The binder covered a largely helical surface of a periplasmic heavy metal sensor from Azospirillum, where nonpolar patches lay among charged side chains.

Target sequence: MTRTVQRRWPWYLLVASLAGNMLLGGVFAARFFHHPPPPGPEHAVRRFVERASEALPPADSEILRQAFEAERGTLARMGGNMEELQRRLRTAAAAKPFDAEALNQAFETARTTDMELRRQLDAKVIEVLGRMSEEGRRRLVELGPGRPGPRRQP

Starting sequence of the 64-residue, two-helix minibinder: SETARRLRSNALWFLKRVREMLEGSISQYRIAGDPEDEENIARDERELKITEDLIEFVKENMPP

Predicted structure:
Amino acid sequence: MTRTVQRRWPWYLLVASLAGNMLLGGVFAARFFHHPPPPGPEHAVRRFVERASEALPPADSEILRQAFEAERGTLARMGGNMEELQRRLRTAAAAKPFDAEALNQAFETARTTDMELRRQLDAKVIEVLGRMSEEGRRRLVELGPGRPGPRRQP
Amino acid sequence: SETARRLRSNALWFLKRVREMLEGSISQYRIAGDPEDEENIARDERELKITEDLIEFVKENMPP
Repeated sequence: MTRTVQRRWPWYLLVASLAGNMLLGGVFAARFFHHPPPPGPEHAVRRFVERASEALPPADSEILRQAFEAERGTLARMGGNMEELQRRLRTAAAAKPFDAEALNQAFETARTTDMELRRQLDAKVIEVLGRMSEEGRRRLVELGPGRPGPRRQP
Repeated sequence: SETARRLRSNALWFLKRVREMLEGSISQYRIAGDPEDEENIARDERELKITEDLIEFVKENMPP
């Protein structure tokens, strides 16, 4: 029990800010309760690897495929980390009384885990690029995992 | 307050991650070029615009 429970006006400011963002809370809740989440990083990278394998020299395709298989667990953990955060956000949004500290801790745990997983993937990307032929590297970079494609323009 | 500043930072981080995932999803659909994916692209583009609008709303209405 602390005096912070009795400081109501900062909480009214926070609630007013969240109420001003009611679309934010409603969009996330509806999105994750009633719509499938966007494809996680594993699914996006898998689809990219499949397409790239058709365009790369065979030896480079095999290097890419093996790297994807080696990092499937890391990619799955990235998606799972975000899914877990979303569940904790939904619980915190429904909590009575509202617990901003629990919410912030959930975010910060997820951010730390996400940063570590991204570091692991970046290291693998660098390794893969170093093992591929110059032609393979060029084609892989041009295809780009998870990046928006060029707009189709006449 | 410190709690509000952390919330702003955390919300922006999360929204930017959602934006990144949507951009990746749209990119994969467009690269594949399958006409059956046009509705998926349209859905993801609507959600991306909402996400970008939310990022701007947070920046404008929650002080650093």

The binder's first helix made most of the contacts, running from around the target's Asn104 and Phe107, past Asp114, to Arg47 and Phe48. All structures and effects on binding described here came from computation, and none was tested by experiment. Each trial made substitutions in the running best, initially the starting design, and was compared with it.

In the first trial, Asn10→Ala was predicted to weaken binding. Asn10, in the first helix, had hydrogen-bonded to the target's Asn104, Glu108 and Arg111 and rested against Phe107. Alanine, short and unable to form side-chain hydrogen bonds, held no steady contact, and the binder docked differently.

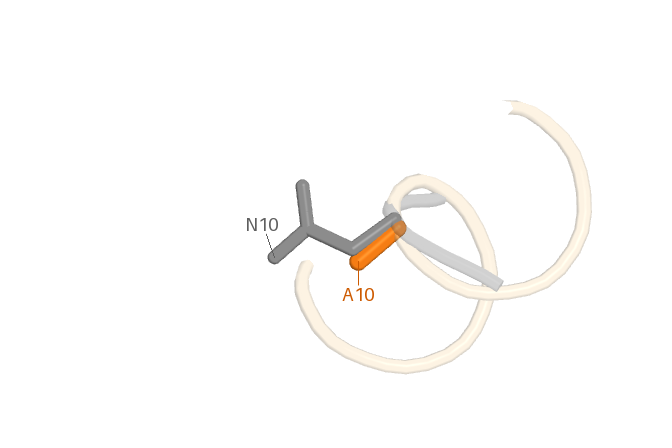
Asn10→Ala, with no target residue near enough to draw; close-ups show the old side chain in gray, the new in orange and target residues in blue. Only one of the repeated predictions is pictured each time, with dashes for its possible hydrogen bonds; the text goes by what most predictions agree on, which may be fewer bonds.

Leu54→Phe left predicted affinity essentially unchanged. The larger ring reached from the second helix to the target's Leu24, where leucine had made no lasting contact, but this brought no clear benefit and leucine was retained.

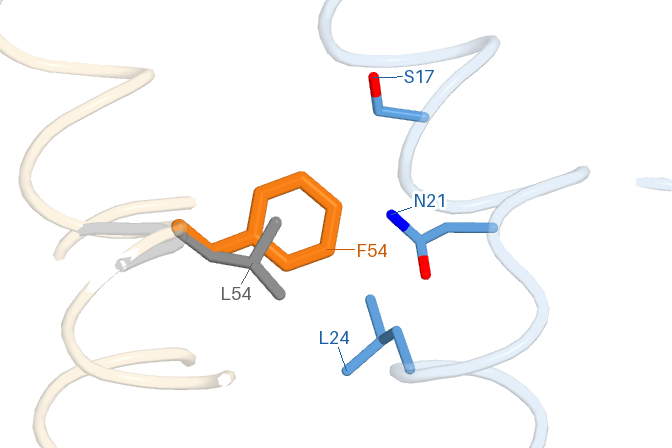
Leu54→Phe with the target's Ser17, Asn21 and Leu24.

Trp13→Gln ranked lower. The first-helix tryptophan had lain against the target's Leu85, Ala110, Arg111 and Asp114, whereas glutamine hydrogen-bonded to Asn104 in a different binding pose. A flexible amide probably could not replace the ring's broad surface.

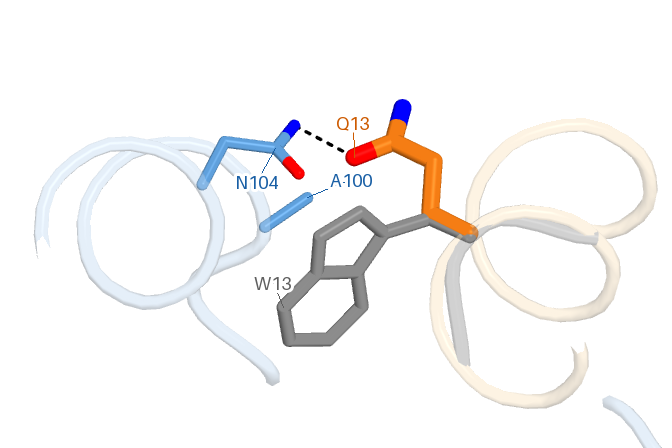
Trp13→Gln with the target's Ala100 and Asn104.

With Phe14→Leu, predicted affinity fell sharply. Phenylalanine had sat in a hydrophobic cluster of the target's Met82, Leu85, Leu89 and Phe107. Leucine only grazed Leu103 and Phe107 in a changed pose, suggesting that the site needed size or aromatic shape as well as hydrophobicity.

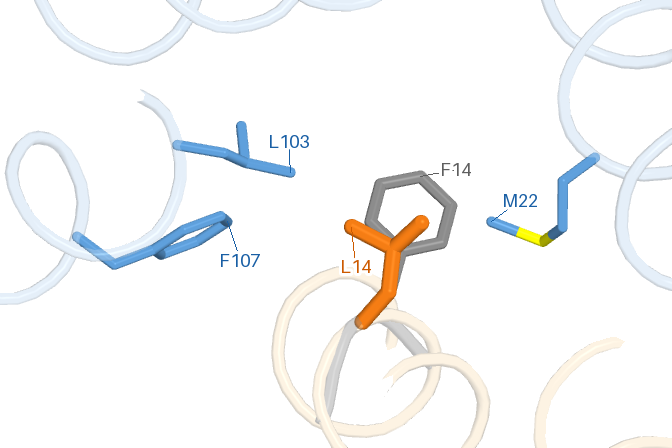
Phe14→Leu with the target's Met22, Leu103 and Phe107.

Ser27→Asn was expected to enhance affinity and became the running best. Serine, late in the first helix, had hydrogen-bonded to the backbone of the target's Arg147; asparagine lay against Pro145 instead. The binder shifted, gaining contacts with the target's Ala100 and Leu18 while losing hydrogen bonds to Arg111, so the benefit may have come from the overall fit.

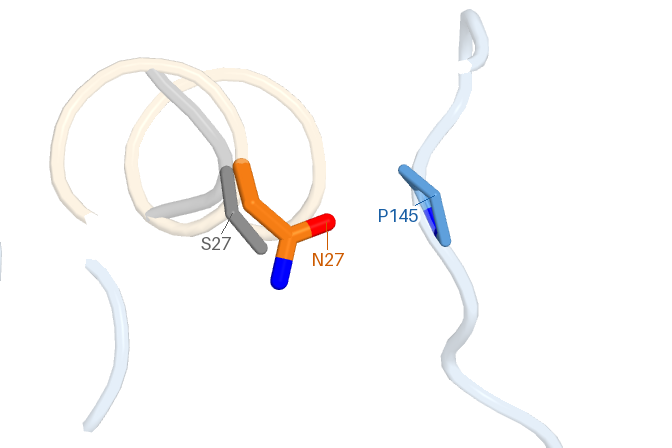
Ser27→Asn with the target's Pro145.

Lys16→Arg was predicted to weaken binding. Neither side chain steadily touched the target from this first-helix position, and the positive charge was conserved. The pose shifted, but local contacts offered no explanation.

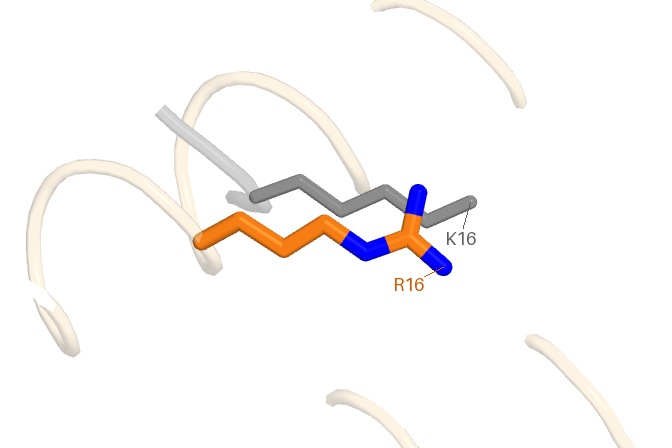
Lys16→Arg, with no target residue near enough to draw.

The combination of Arg17→Gln, Arg30→Tyr, Asp37→Leu and Phe57→Asp ranked far lower. Gln17 hydrogen-bonded to the target's Arg118 but lacked arginine's salt bridge to Asp114. In the second helix, Leu37 gave up a salt bridge to the target's Arg47, and Asp57 lost packing against Pro10 and Leu13. Tyr30 merely brushed the target's Pro150. No single substitution could be assigned the blame.

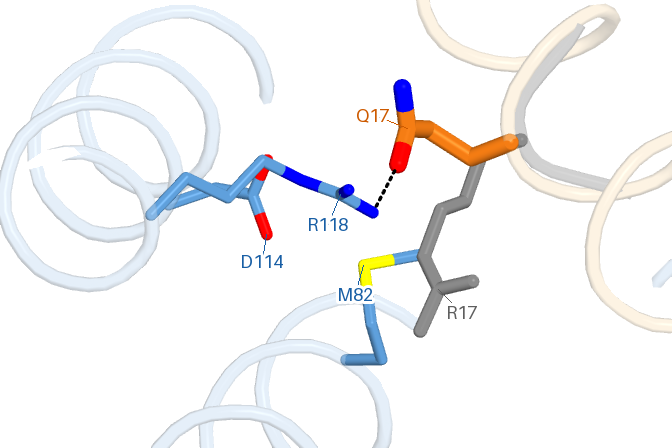
Arg17→Gln with the target's Met82, Asp114 and Arg118.

Ala32→Leu was expected to reduce affinity. Both residues contacted the target's Arg47 from the end of the first helix, but the binder's Gln28 lost its packing against the target's Val45 and Phe48. The added bulk may have displaced this end of the helix.

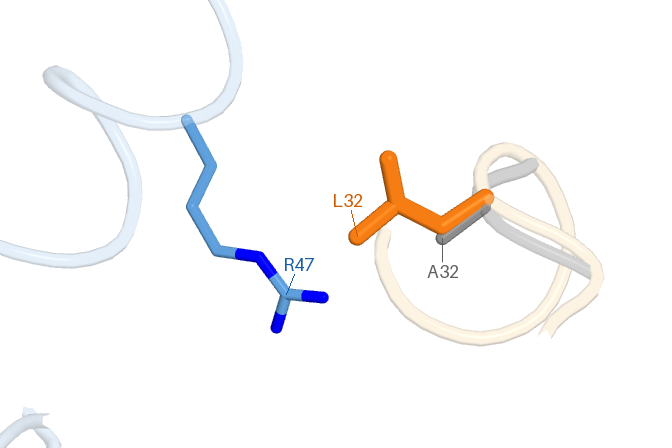
Ala32→Leu with the target's Arg47.

When Arg30→Val, Glu36→Pro, Glu45→Pro and Val58→Gln were combined, predicted affinity dropped steeply. Pro36 lost a salt bridge to the target's Arg47, and Gln58 lost nonpolar contact with Leu14. Binder positions 30 and 45 had no steady partner before or after. Proline lacks a backbone amide hydrogen, so it may also have disturbed the second helix.

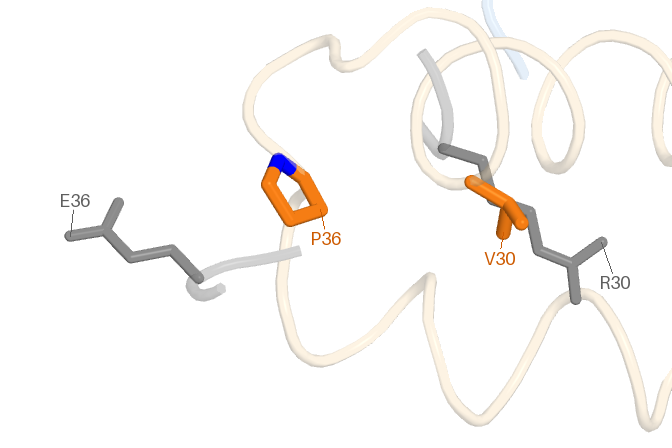
Arg30→Val and Glu36→Pro, with no target residue near enough to draw.

Arg17→Met ranked lower. Methionine kept contact with the target's Arg118 and removed the meeting of two positive charges, but forfeited the salt bridge to Asp114. That attraction apparently outweighed the nearby repulsion.

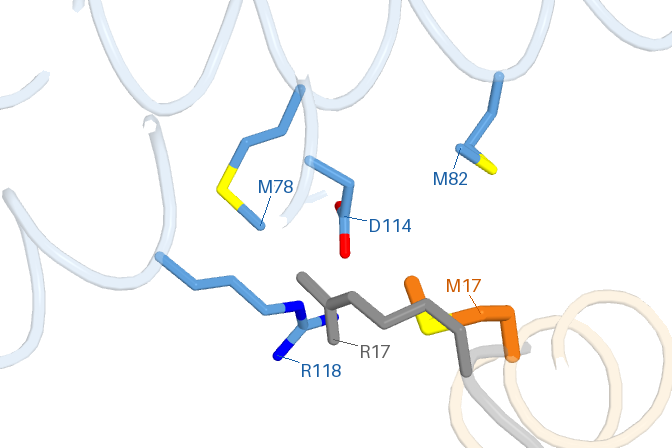
Arg17→Met with the target's Met78, Met82, Asp114 and Arg118.

Together, Arg6→Tyr, Arg8→Tyr, Ala11→Leu and Glu23→Asp were predicted to weaken binding greatly. Arg6 had formed salt bridges with the target's Glu101 and Glu108, Arg8 had contacted Trp11, Ala11 had rested on Leu14, and Glu23 had skimmed Pro150 and Arg152. The variant could not be placed reliably, so lost charge pairing and crowding in the first helix remained only possible causes.

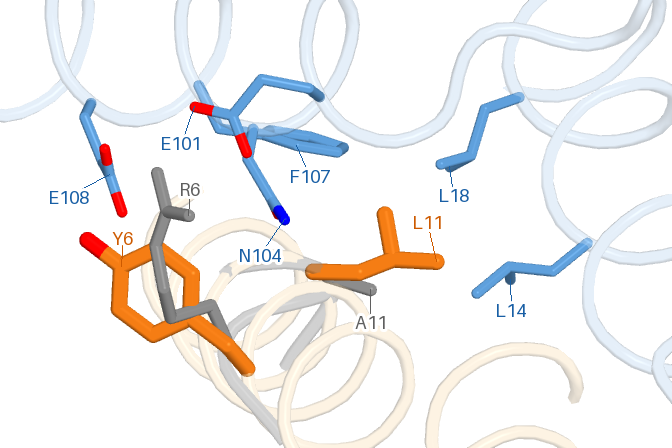
Arg6→Tyr and Ala11→Leu laid onto the earlier pose, with the target's Leu14, Leu18, Glu101, Asn104, Phe107 and Glu108.

Arg46→Gln lowered predicted affinity. This second-helix position had no stable target partner with either residue. The binder shifted, but the contacts did not reveal why removing the charge mattered.

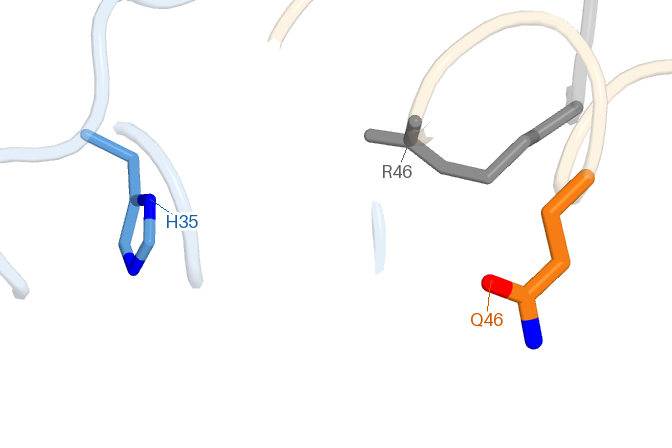
Arg46→Gln with the target's His35.

Val18→Lys was predicted to strengthen binding and was carried forward. Valine had contacted the target's Met22; lysine reached a proline-rich loop of the target, hydrogen-bonding to His35 and lying against Pro38. Its long carbon chain and polar tip plausibly suited both tasks. The binder's Phe14 also gained contacts with the target's Phe32 and Leu89.

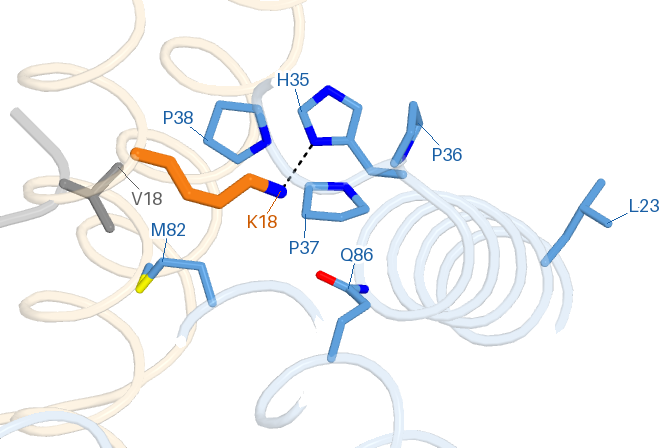
Val18→Lys with the target's His35, Pro36, Pro37, Pro38 and Gln86.

A variant carrying Arg17→Leu, Gln28→Lys, Ala32→Leu and Asp53→Ser ranked much lower. Leu17 kept the target's Met82 but lost Asp114 and Arg118, while Lys28 kept Phe48 but lost Ala44 and Val45. Leu32 added contact with the target's Arg51, and Ser53 lost a faint one with Arg31. The result agreed with the earlier single substitutions at positions 17 and 32, without showing each one's share.

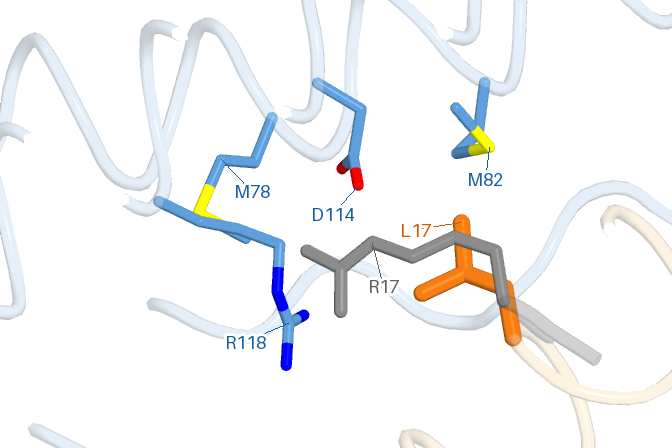
Arg17→Leu with the target's Met78, Met82, Asp114 and Arg118.

With Ser9→Glu, Gln28→Leu, Asp34→Tyr and Asp44→Ala, predicted affinity rose, and all four entered the running best. Leu28 met the same target residues as glutamine, Ala44, Val45 and Phe48, with a side chain chemically closer to theirs. Tyr34, in the loop between the binder's helices, traded a salt bridge to the target's Arg47 for packing along Arg47, Glu50 and Arg51. Ala44 of the binder settled against the target's Pro38, where aspartate had grazed Pro39, and Glu9 lightly touched Arg111. Added nonpolar packing may have helped, but no substitution was isolated.

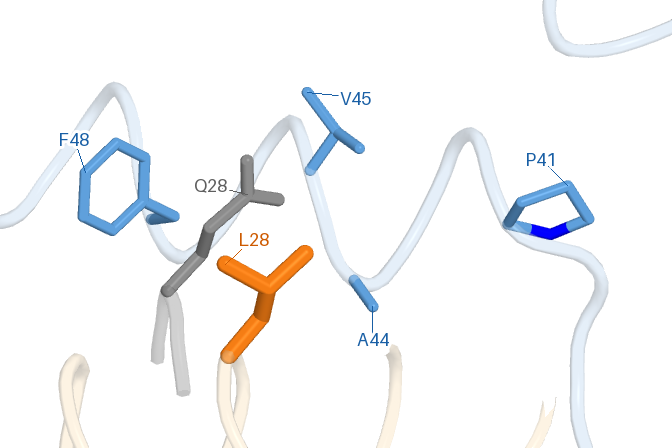
Gln28→Leu with the target's Pro41, Ala44, Val45 and Phe48.

Asn10→Arg ranked about level and was not adopted. Arginine lost the hydrogen bond to the target's Glu108 but, unlike alanine, preserved the one to Asn104 and the packing against Phe107. Those shared contacts may have been sufficient.

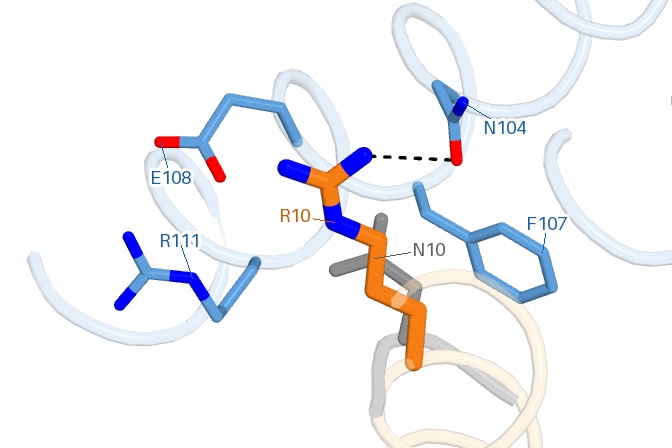
Asn10→Arg with the target's Asn104, Phe107, Glu108 and Arg111.

Leu7→Glu made little difference to predicted affinity, and leucine stayed. It had lain against the target's Leu103, Asn104 and Phe107, whereas glutamate found no steady partner. The contacts did not explain why this loss was tolerated.

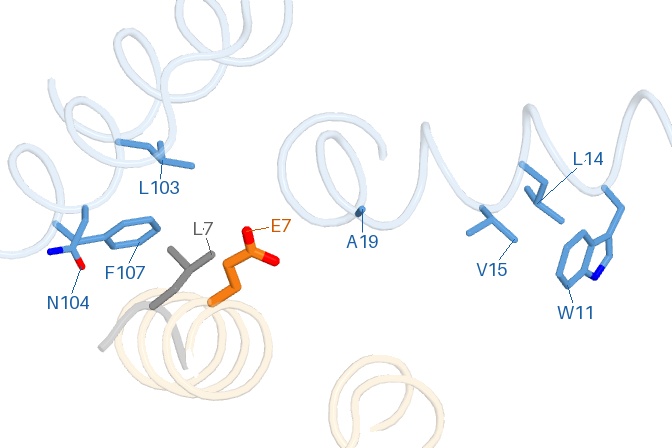
Leu7→Glu with the target's Trp11, Leu14, Leu103, Asn104 and Phe107.

Arg6→Gln, Glu20→Leu, Asp37→Pro and Glu47→Asp were together expected to reduce affinity greatly. The first three removed salt bridges to the target: position 6 to Glu101 and Glu108, position 20 to Arg118, and position 37 to Arg47. The shorter Asp47 of the binder no longer reached the target's Pro38. Lost charge pairing was a likely cause, although the effects could not be separated.

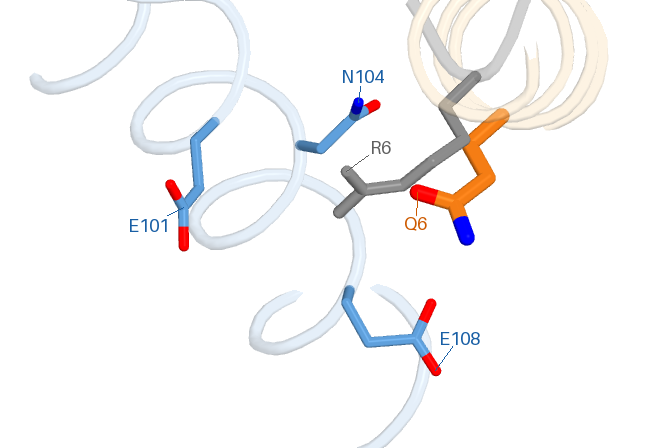
Arg6→Gln with the target's Glu101, Asn104 and Glu108.

The best design overall carried Ser9→Glu, Val18→Lys, Ser27→Asn, Gln28→Leu, Asp34→Tyr and Asp44→Ala. It ranked far above the start, with a confidently predicted interface.

Final sequence: SETARRLRENALWFLKRKREMLEGSINLYRIAGYPEDEENIARAERELKITEDLIEFVKENMPP

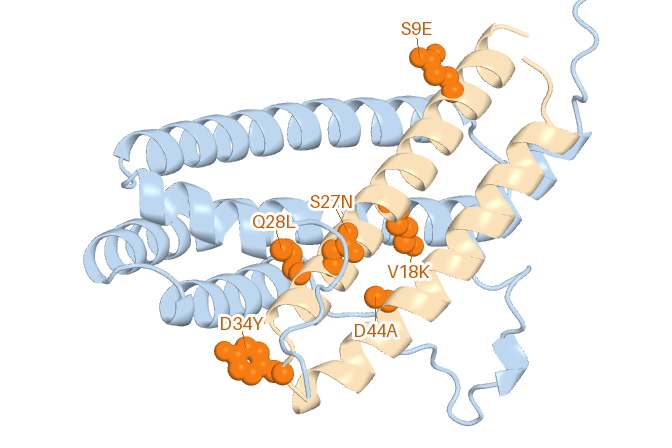
The final complex, with the target in pale blue, the binder in pale orange and side chains that differ from the start as orange spheres.

On this target, the predictions favored an aromatic core on the binder's first helix: Phe14 against the target's Met82, Leu85, Leu89 and Phe107, and Trp13 against Arg111 and Asp114. Beside it, they favored a side chain at position 10 able to hydrogen-bond to the target's Asn104, Arg17 paired with Asp114, and a long, polar Lys18, which finally bonded to Gln86. Farther along, Asn27 and a small Ala32 were preferred.

Support for other features came only from grouped substitutions. These were Leu28, Tyr34 and Ala44 packing on the target's surface from Pro38 to Arg51, and complementary charges: Arg6 facing the target's Glu101 and Glu108, Glu20 facing Arg118, and Glu36 and Asp37 facing Arg47. The predictions argued against shrinking the aromatic core, removing salt bridges other than that of Asp34 and, less certainly, putting proline in the second helix. They also favored keeping Lys16 and Arg46, although neither had a steady partner on the target.